# Minibinder variants against a bacterial cupin type-2 domain-containing protein

The target was a cupin type-2 domain-containing protein from bacteria.

Target sequence: MNVIRLKDAPTYHPPGHVDMRCLRVQGKEAGPSDGLVMNLCHLLPGGSTGMDASPVEKMYLVLEGRVTISNGETEVELDRWDSVRIAAHEPRLVENRTNVPATVLLAMPDPARPAPS

Starting binder sequence: GVEEEEVERIVEELAKKYIKTYLETLRRFGPNEDLGEWLEERYEAYVRLLYKNLRRYVREALAAR

In silico complex, binder last:
Amino acid sequence: MNVIRLKDAPTYHPPGHVDMRCLRVQGKEAGPSDGLVMNLCHLLPGGSTGMDASPVEKMYLVLEGRVTISNGETEVELDRWDSVRIAAHEPRLVENRTNVPATVLLAMPDPARPAPS
Amino acid sequence: GVEEEEVERIVEELAKKYIKTYLETLRRFGPNEDLGEWLEERYEAYVRLLYKNLRRYVREALAAR
């Protein structure tokens, strides 16, 4: 059992992010895992990931506020408790177009530990 | 027409609500030192952008009446 308290969660800074901060809450810098990574990301108004694609799938769950998620072809707004799955290699932009901070949970496989086929 | 004095009054009322939410976010996540420092550093820029956006939105809403 590995416990991470919010105050002790390490930050990480992916390239392309604007006005957002991400915490590793489990996996990678935050401790051992067999293949799962869980991140908590905070977006200020106007904050975004930029449009980018990942070699692994990603699942976002909105915990507070509202975000807009796009794959370059479709745009959706997600409210608190809404979620989206982004496929491996699918482009993704997550953006806060509101006037308040937003918080999202990101779950993904660890890229260094490919999922079983 | 749109009265600037009314715009500023409405903007101040709305801004109080949004700023309260920002400060609650800072209180909640501030125990993480990196997040706390970041939210404190971004506060003035947040407030400035908030007033700019609210003035635009309120002027448009009043003009549409």
């Amino acid at each position: 059992m590995n416990v991470i308290r919010l105050k002790d969660a390490p930050t990480y800074h992916p390239p392309g992010h604007v006005d957002m901060r991400c915490l590793r809450v489990q996996g990678k810098e935050a401790g051992p895992s067999d293949g799962l990574v869980m991140n908590l990301c905070h977006l200020l108004p106007g904050g975004s990931t930029g449009m980018d694609a990942s070699p692994v799938e990603k699942m976002y769950l909105v915990l507070e506020g509202r975000v807009t998620i796009s794959n370059g072809e479709t745009e959706v707004e997600l409210d608190r408790w809404d979620s989206v799955r982004i496929a491996a290699h699918e482009p993704r932009l997550v953006e806060n177009r509101t006037n308040v901070p937003a918080t999202v949970l990101l779950a993904m496989p660890d890229p260094a530990r490919p999922a079983p086929s | 027409g749109v009265e600037e004095e009314e715009v500023e009054r409405i903007v101040e009322e709305l801004a109080k609500k949004y700023i309260k939410t920002y400060l609650e976010t800072l209180r909640r996540f501030g125990p993480n030192e990196d997040l706390g420092e970041w939210l404190e550093e971004r506060y003035e820029a947040y407030v400035r952008l908030l007033y700019k956006n609210l003035r635009r939105y309120v002027r448009e809403a009043l003009a549409a009446r």

All structures and binding outcomes here were predicted by computation, and none was measured experimentally.

## The binder's loop and first helix

The first design carried P31W in the binder's loop, where proline only grazed target K7. Predicted affinity fell, so the starting sequence remained the parent, the best design so far and the basis for the next. Tryptophan made no more contact with K7 than proline had. The loop may have depended on proline's restricted backbone to hold its shape.

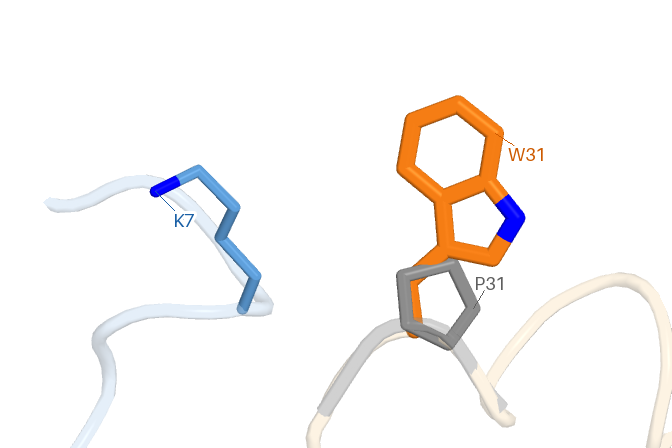
P31W beside target K7, with the old side chain in gray, the new one in orange and the target residue in blue. In every panel, a dashed line is a polar contact in that particular model; the description keeps to bonds found in a majority of the models.

Y18N and F29Y were made together in the first helix, where Y18 had rested against target N99 and V100, and F29 against target L6 and H42. This design ranked higher and became the parent. N18 kept only the V100 contact, Y29 still met L6 and H42, and binder N32 gained packing against target L6 and L23. A better-seated loop may have helped, but neither mutation could be credited alone.

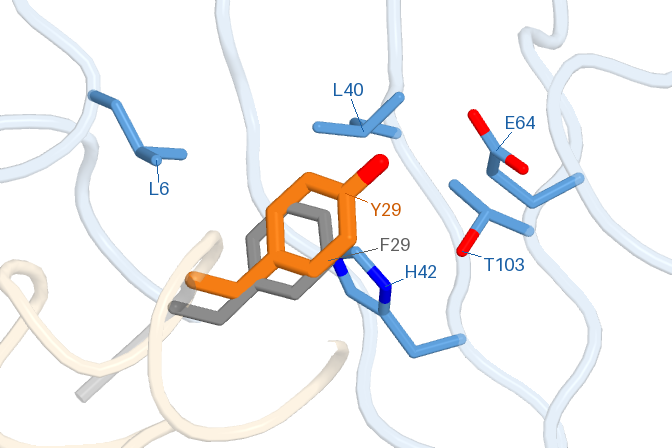
F29Y among target L6, L40, H42, E64 and T103.

R28K exchanged one positive side chain for another in the first helix, where arginine had formed a salt bridge with target E64. Computed binding stayed about level, and the parent was kept. Lysine made the same bridge, suggesting that either charged group could serve.

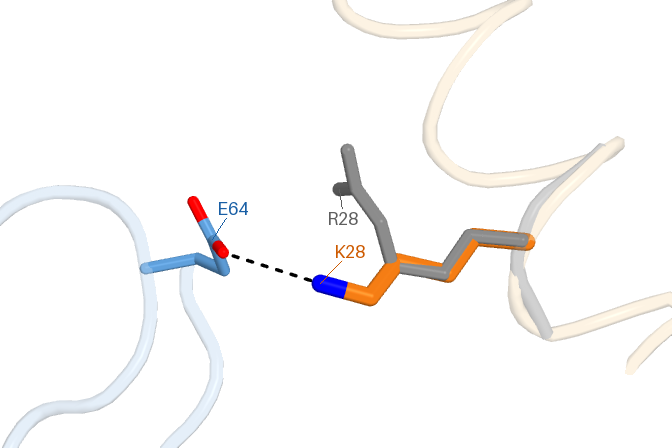
R28K beside target E64.

N32D altered a loop residue that had hydrogen-bonded to the backbone of target L6 and A9 and lain against target L6 and L23. Predicted affinity fell sharply, and the mutation was dropped. The variant could not be placed reliably on the target. Asparagine's amide can donate hydrogen bonds to backbone carbonyls, whereas charged aspartate cannot, so the loop probably lost an anchor.

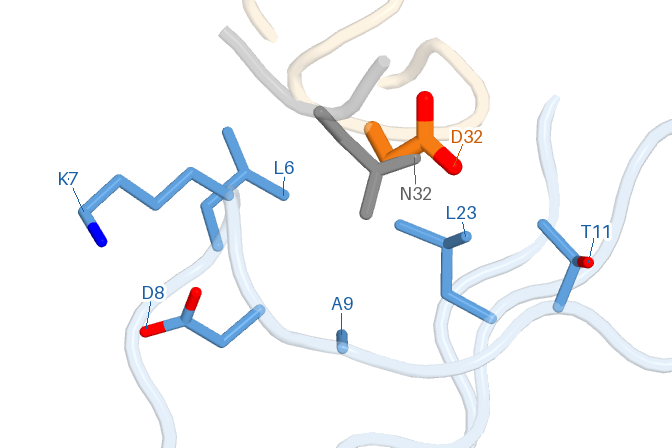
N32D laid onto the parent's pose, with target L6, K7, D8, A9, T11 and L23.

## The two helices across the target's strands and loops

The next design combined T25I in the first helix with R42L in the second. T25 had touched target P101, while R42 had formed a salt bridge with target D19 and leaned on target L44. The pair ranked far lower and was set aside. No dependable model of the complex emerged. Losing the salt bridge was a plausible cause, although the loss of threonine's hydroxyl could also have mattered.

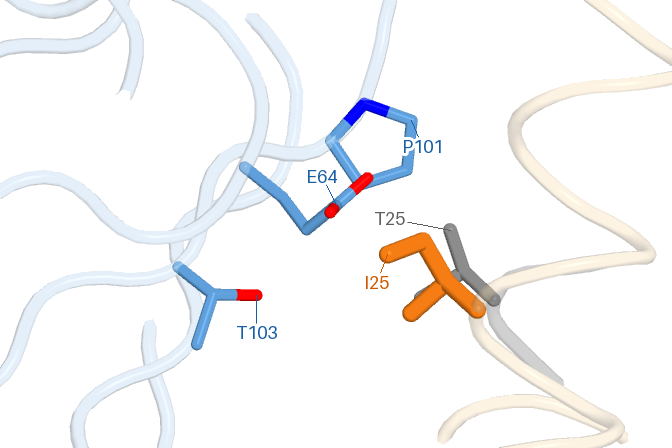
T25I near target E64, P101 and T103.

L35I reshaped a second-helix side chain that had sat against target R21 and H42. Computed binding went up, making this the new parent. I35 kept both contacts and added target L23, while binder Y29 gained target L40. Moving the branch closer to the backbone apparently gave a better fit against the strands without changing size.

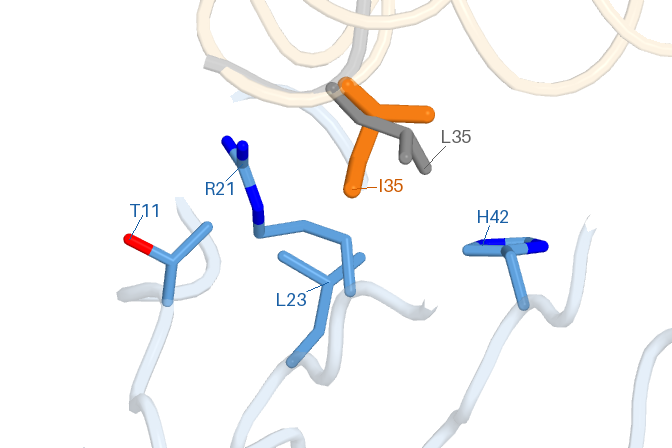
L35I with target T11, R21, L23 and H42.

Y29F and Y46F each removed a hydroxyl. Y29 had contacted target L6, L40, H42 and T103; Y46, in the second helix, had touched target P45 and hydrogen-bonded to the backbone of target N99. The design was expected to be a weaker binder, so both tyrosines stayed. F29 reached only L6 and H42, F46 kept only P45, and binder N32 traded its packing on target L6 and L23 for target K7. Any of these losses might have contributed.

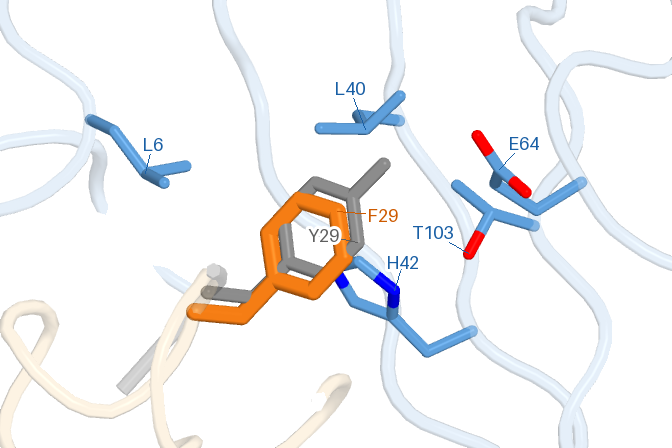
Y29F among target L6, L40, H42, E64 and T103.

## The target loop around N99 and V100

Y57Q replaced a second-helix tyrosine that had made no lasting contact with the target. Predicted affinity rose, and the mutation was carried forward. Q57 hydrogen-bonded to target N99, so its flexible amide probably extended the interface where the ring had not.

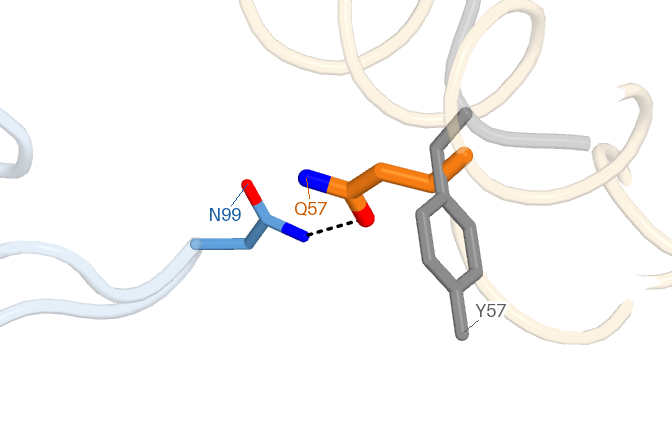
Y57Q beside target N99.

Y46F was then paired with T21I. Binder T21, in the first helix, had rested on target V100, and Y46 had contacted target P45 and N99. The ranking hardly moved, and the parent stood. I21 still met V100, while F46 kept P45 but lost the hydrogen bond to N99. That bond was perhaps dispensable, unless isoleucine made up for it.

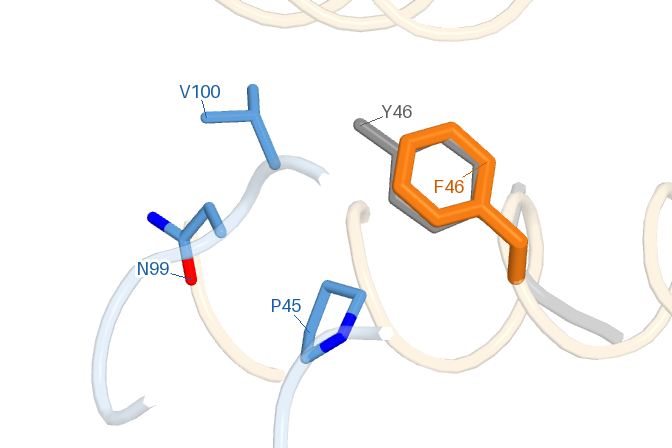
Y46F with target P45, N99 and V100.

T21Y put a much larger side chain where threonine had touched target V100. Computed binding was essentially unchanged, and threonine was retained. Y21 lay against target V100 and P101 and hydrogen-bonded to the backbone of target G65. The contacts did not explain why these additions brought no benefit.

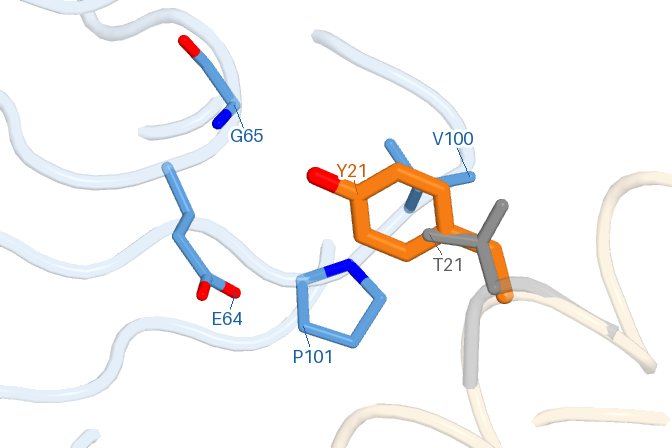
T21Y with target E64, G65, V100 and P101.

## The strand surface around target H42

W38Y changed a second-helix tryptophan that had spanned target D19, M20, R21, H42 and L44. The design ranked lower and was not kept. Y38 hydrogen-bonded to the backbone of D19 and M20 and still touched R21 and L44, but no longer reached H42. The new bonds probably could not replace the broad packing of the larger ring.

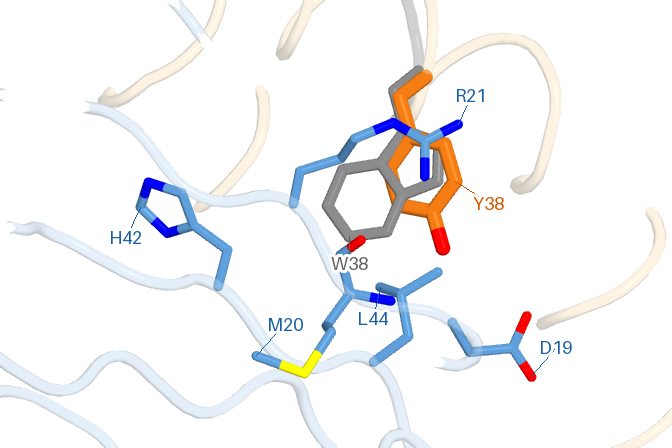
W38Y against target D19, M20, R21, H42 and L44.

I35N introduced a polar amide where isoleucine had nestled against target R21, L23 and H42. Computed binding went down, so isoleucine stayed. N35 touched L23 and hydrogen-bonded to H42 but lost R21. Taken with L35I, this suggested a site that favored a well-shaped nonpolar group, where a hydrogen bond did not repay the cost of taking an amide out of water.

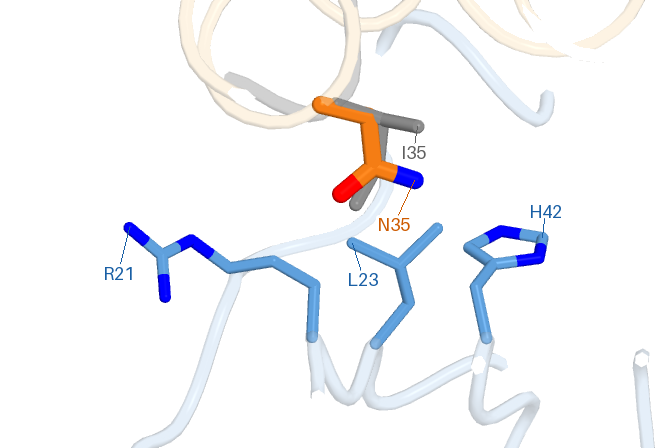
I35N with target R21, L23 and H42.

Y29A removed the first-helix ring that had covered target L6, L40 and H42. Predicted affinity held roughly steady, and the parent was retained. A29 only brushed L6 and H42, binder R28 lost its bridge to target E64, and binder P31 gained contact with L6. Local repacking may have compensated, but the contacts did not explain why alanine was tolerated when the phenylalanine-containing designs had ranked below their tyrosine counterparts. Those comparisons had each involved a second mutation.

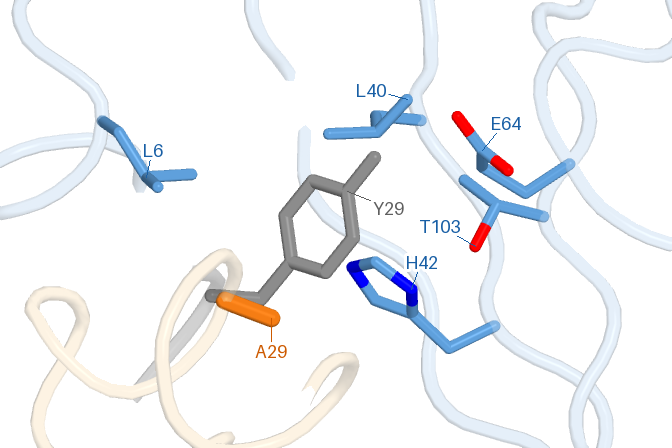
Y29A among target L6, L40, H42, E64 and T103.

## The edge beside target K7

E33P and Y51R changed two second-helix residues, neither of which had touched the target consistently. The design ranked about level with the parent and was not adopted. P33 just skimmed target K7, and R51 found no stable partner. Proline was probably tolerated because it sat at the start of the helix, where its missing backbone hydrogen matters little.

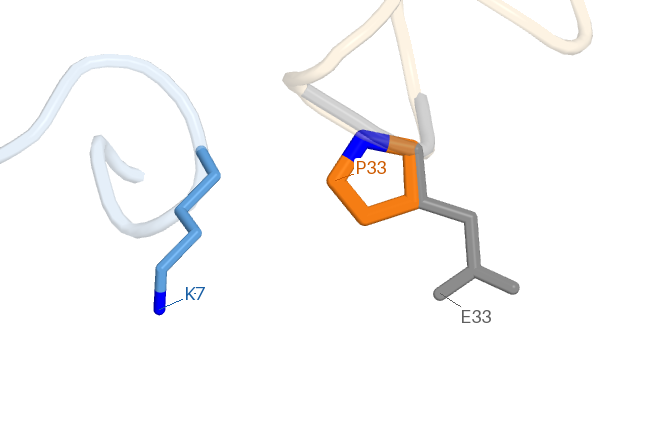
E33P near target K7.

P31W was tested again in the current parent, whose loop proline still made only glancing contact with target K7. Once more a weaker binder was expected, and proline stayed. W31 scarcely met K7, and binder N32 lost its packing against target L6, consistent with a disturbed loop.

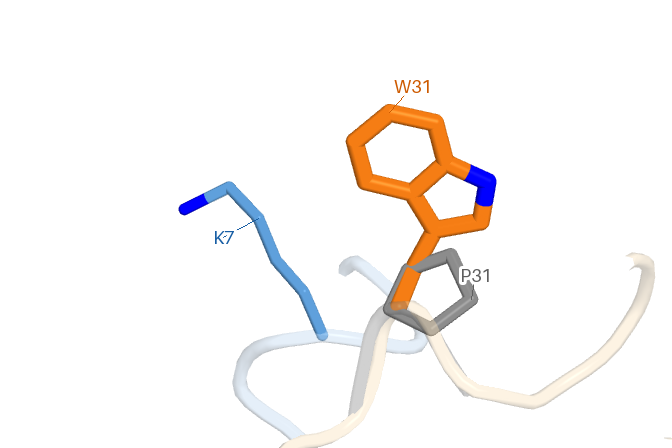
P31W beside target K7.

## The first helix beside target P101

T21I and T25Y replaced threonines that had rested on target V100 and P101, respectively. Computed binding changed little, and neither mutation was kept. I21 stayed on V100. Y25 contacted target H42, P101 and A102 and hydrogen-bonded to target H42, T103 and the A102 backbone. Elsewhere, binder N32 shifted its packing from target L6 to K7, binder L49 gained target P45, and binder Y29 lost target L40. The gains and losses may have cancelled.

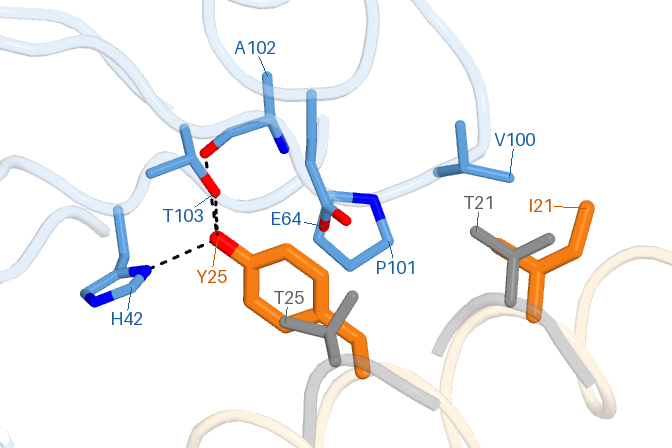
T25Y and T21I with target H42, E64, V100, P101, A102 and T103.

## The whole interface

The best design overall carried Y18N, F29Y, L35I and Y57Q. It ranked far higher than the start, and its interface was predicted with confidence.

Final binder sequence: GVEEEEVERIVEELAKKNIKTYLETLRRYGPNEDIGEWLEERYEAYVRLLYKNLRRQVREALAAR

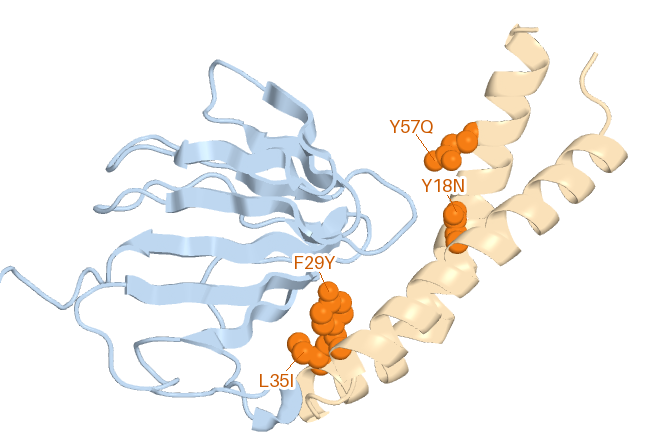
The final complex, with the target in pale blue, the binder in pale orange and the side chains that differ from the start as orange spheres.

The predictions favored an interface carried by the binder's loop and second helix. They preferred a neutral amide at binder position 32 for the backbone of target L6 and A9, isoleucine at 35 against target R21, L23 and H42, and a broad tryptophan ring at 38 reaching from target D19 to H42 and L44. Glutamine at binder position 57 supplied a partner for target N99. Binder N18 with Y29, and T25 with R42, were favored as pairs, with the arginine's positive charge facing target D19.

Binder position 21 accepted larger side chains, 28 accepted lysine and 29 accepted even alanine, while extra contacts from the first helix did not reliably raise predicted affinity. The predictions disfavored tryptophan in place of the binder's loop proline, asparagine at 35, the smaller tyrosine ring at 38 and, most strongly, aspartate at 32 or the combination of T25I and R42L.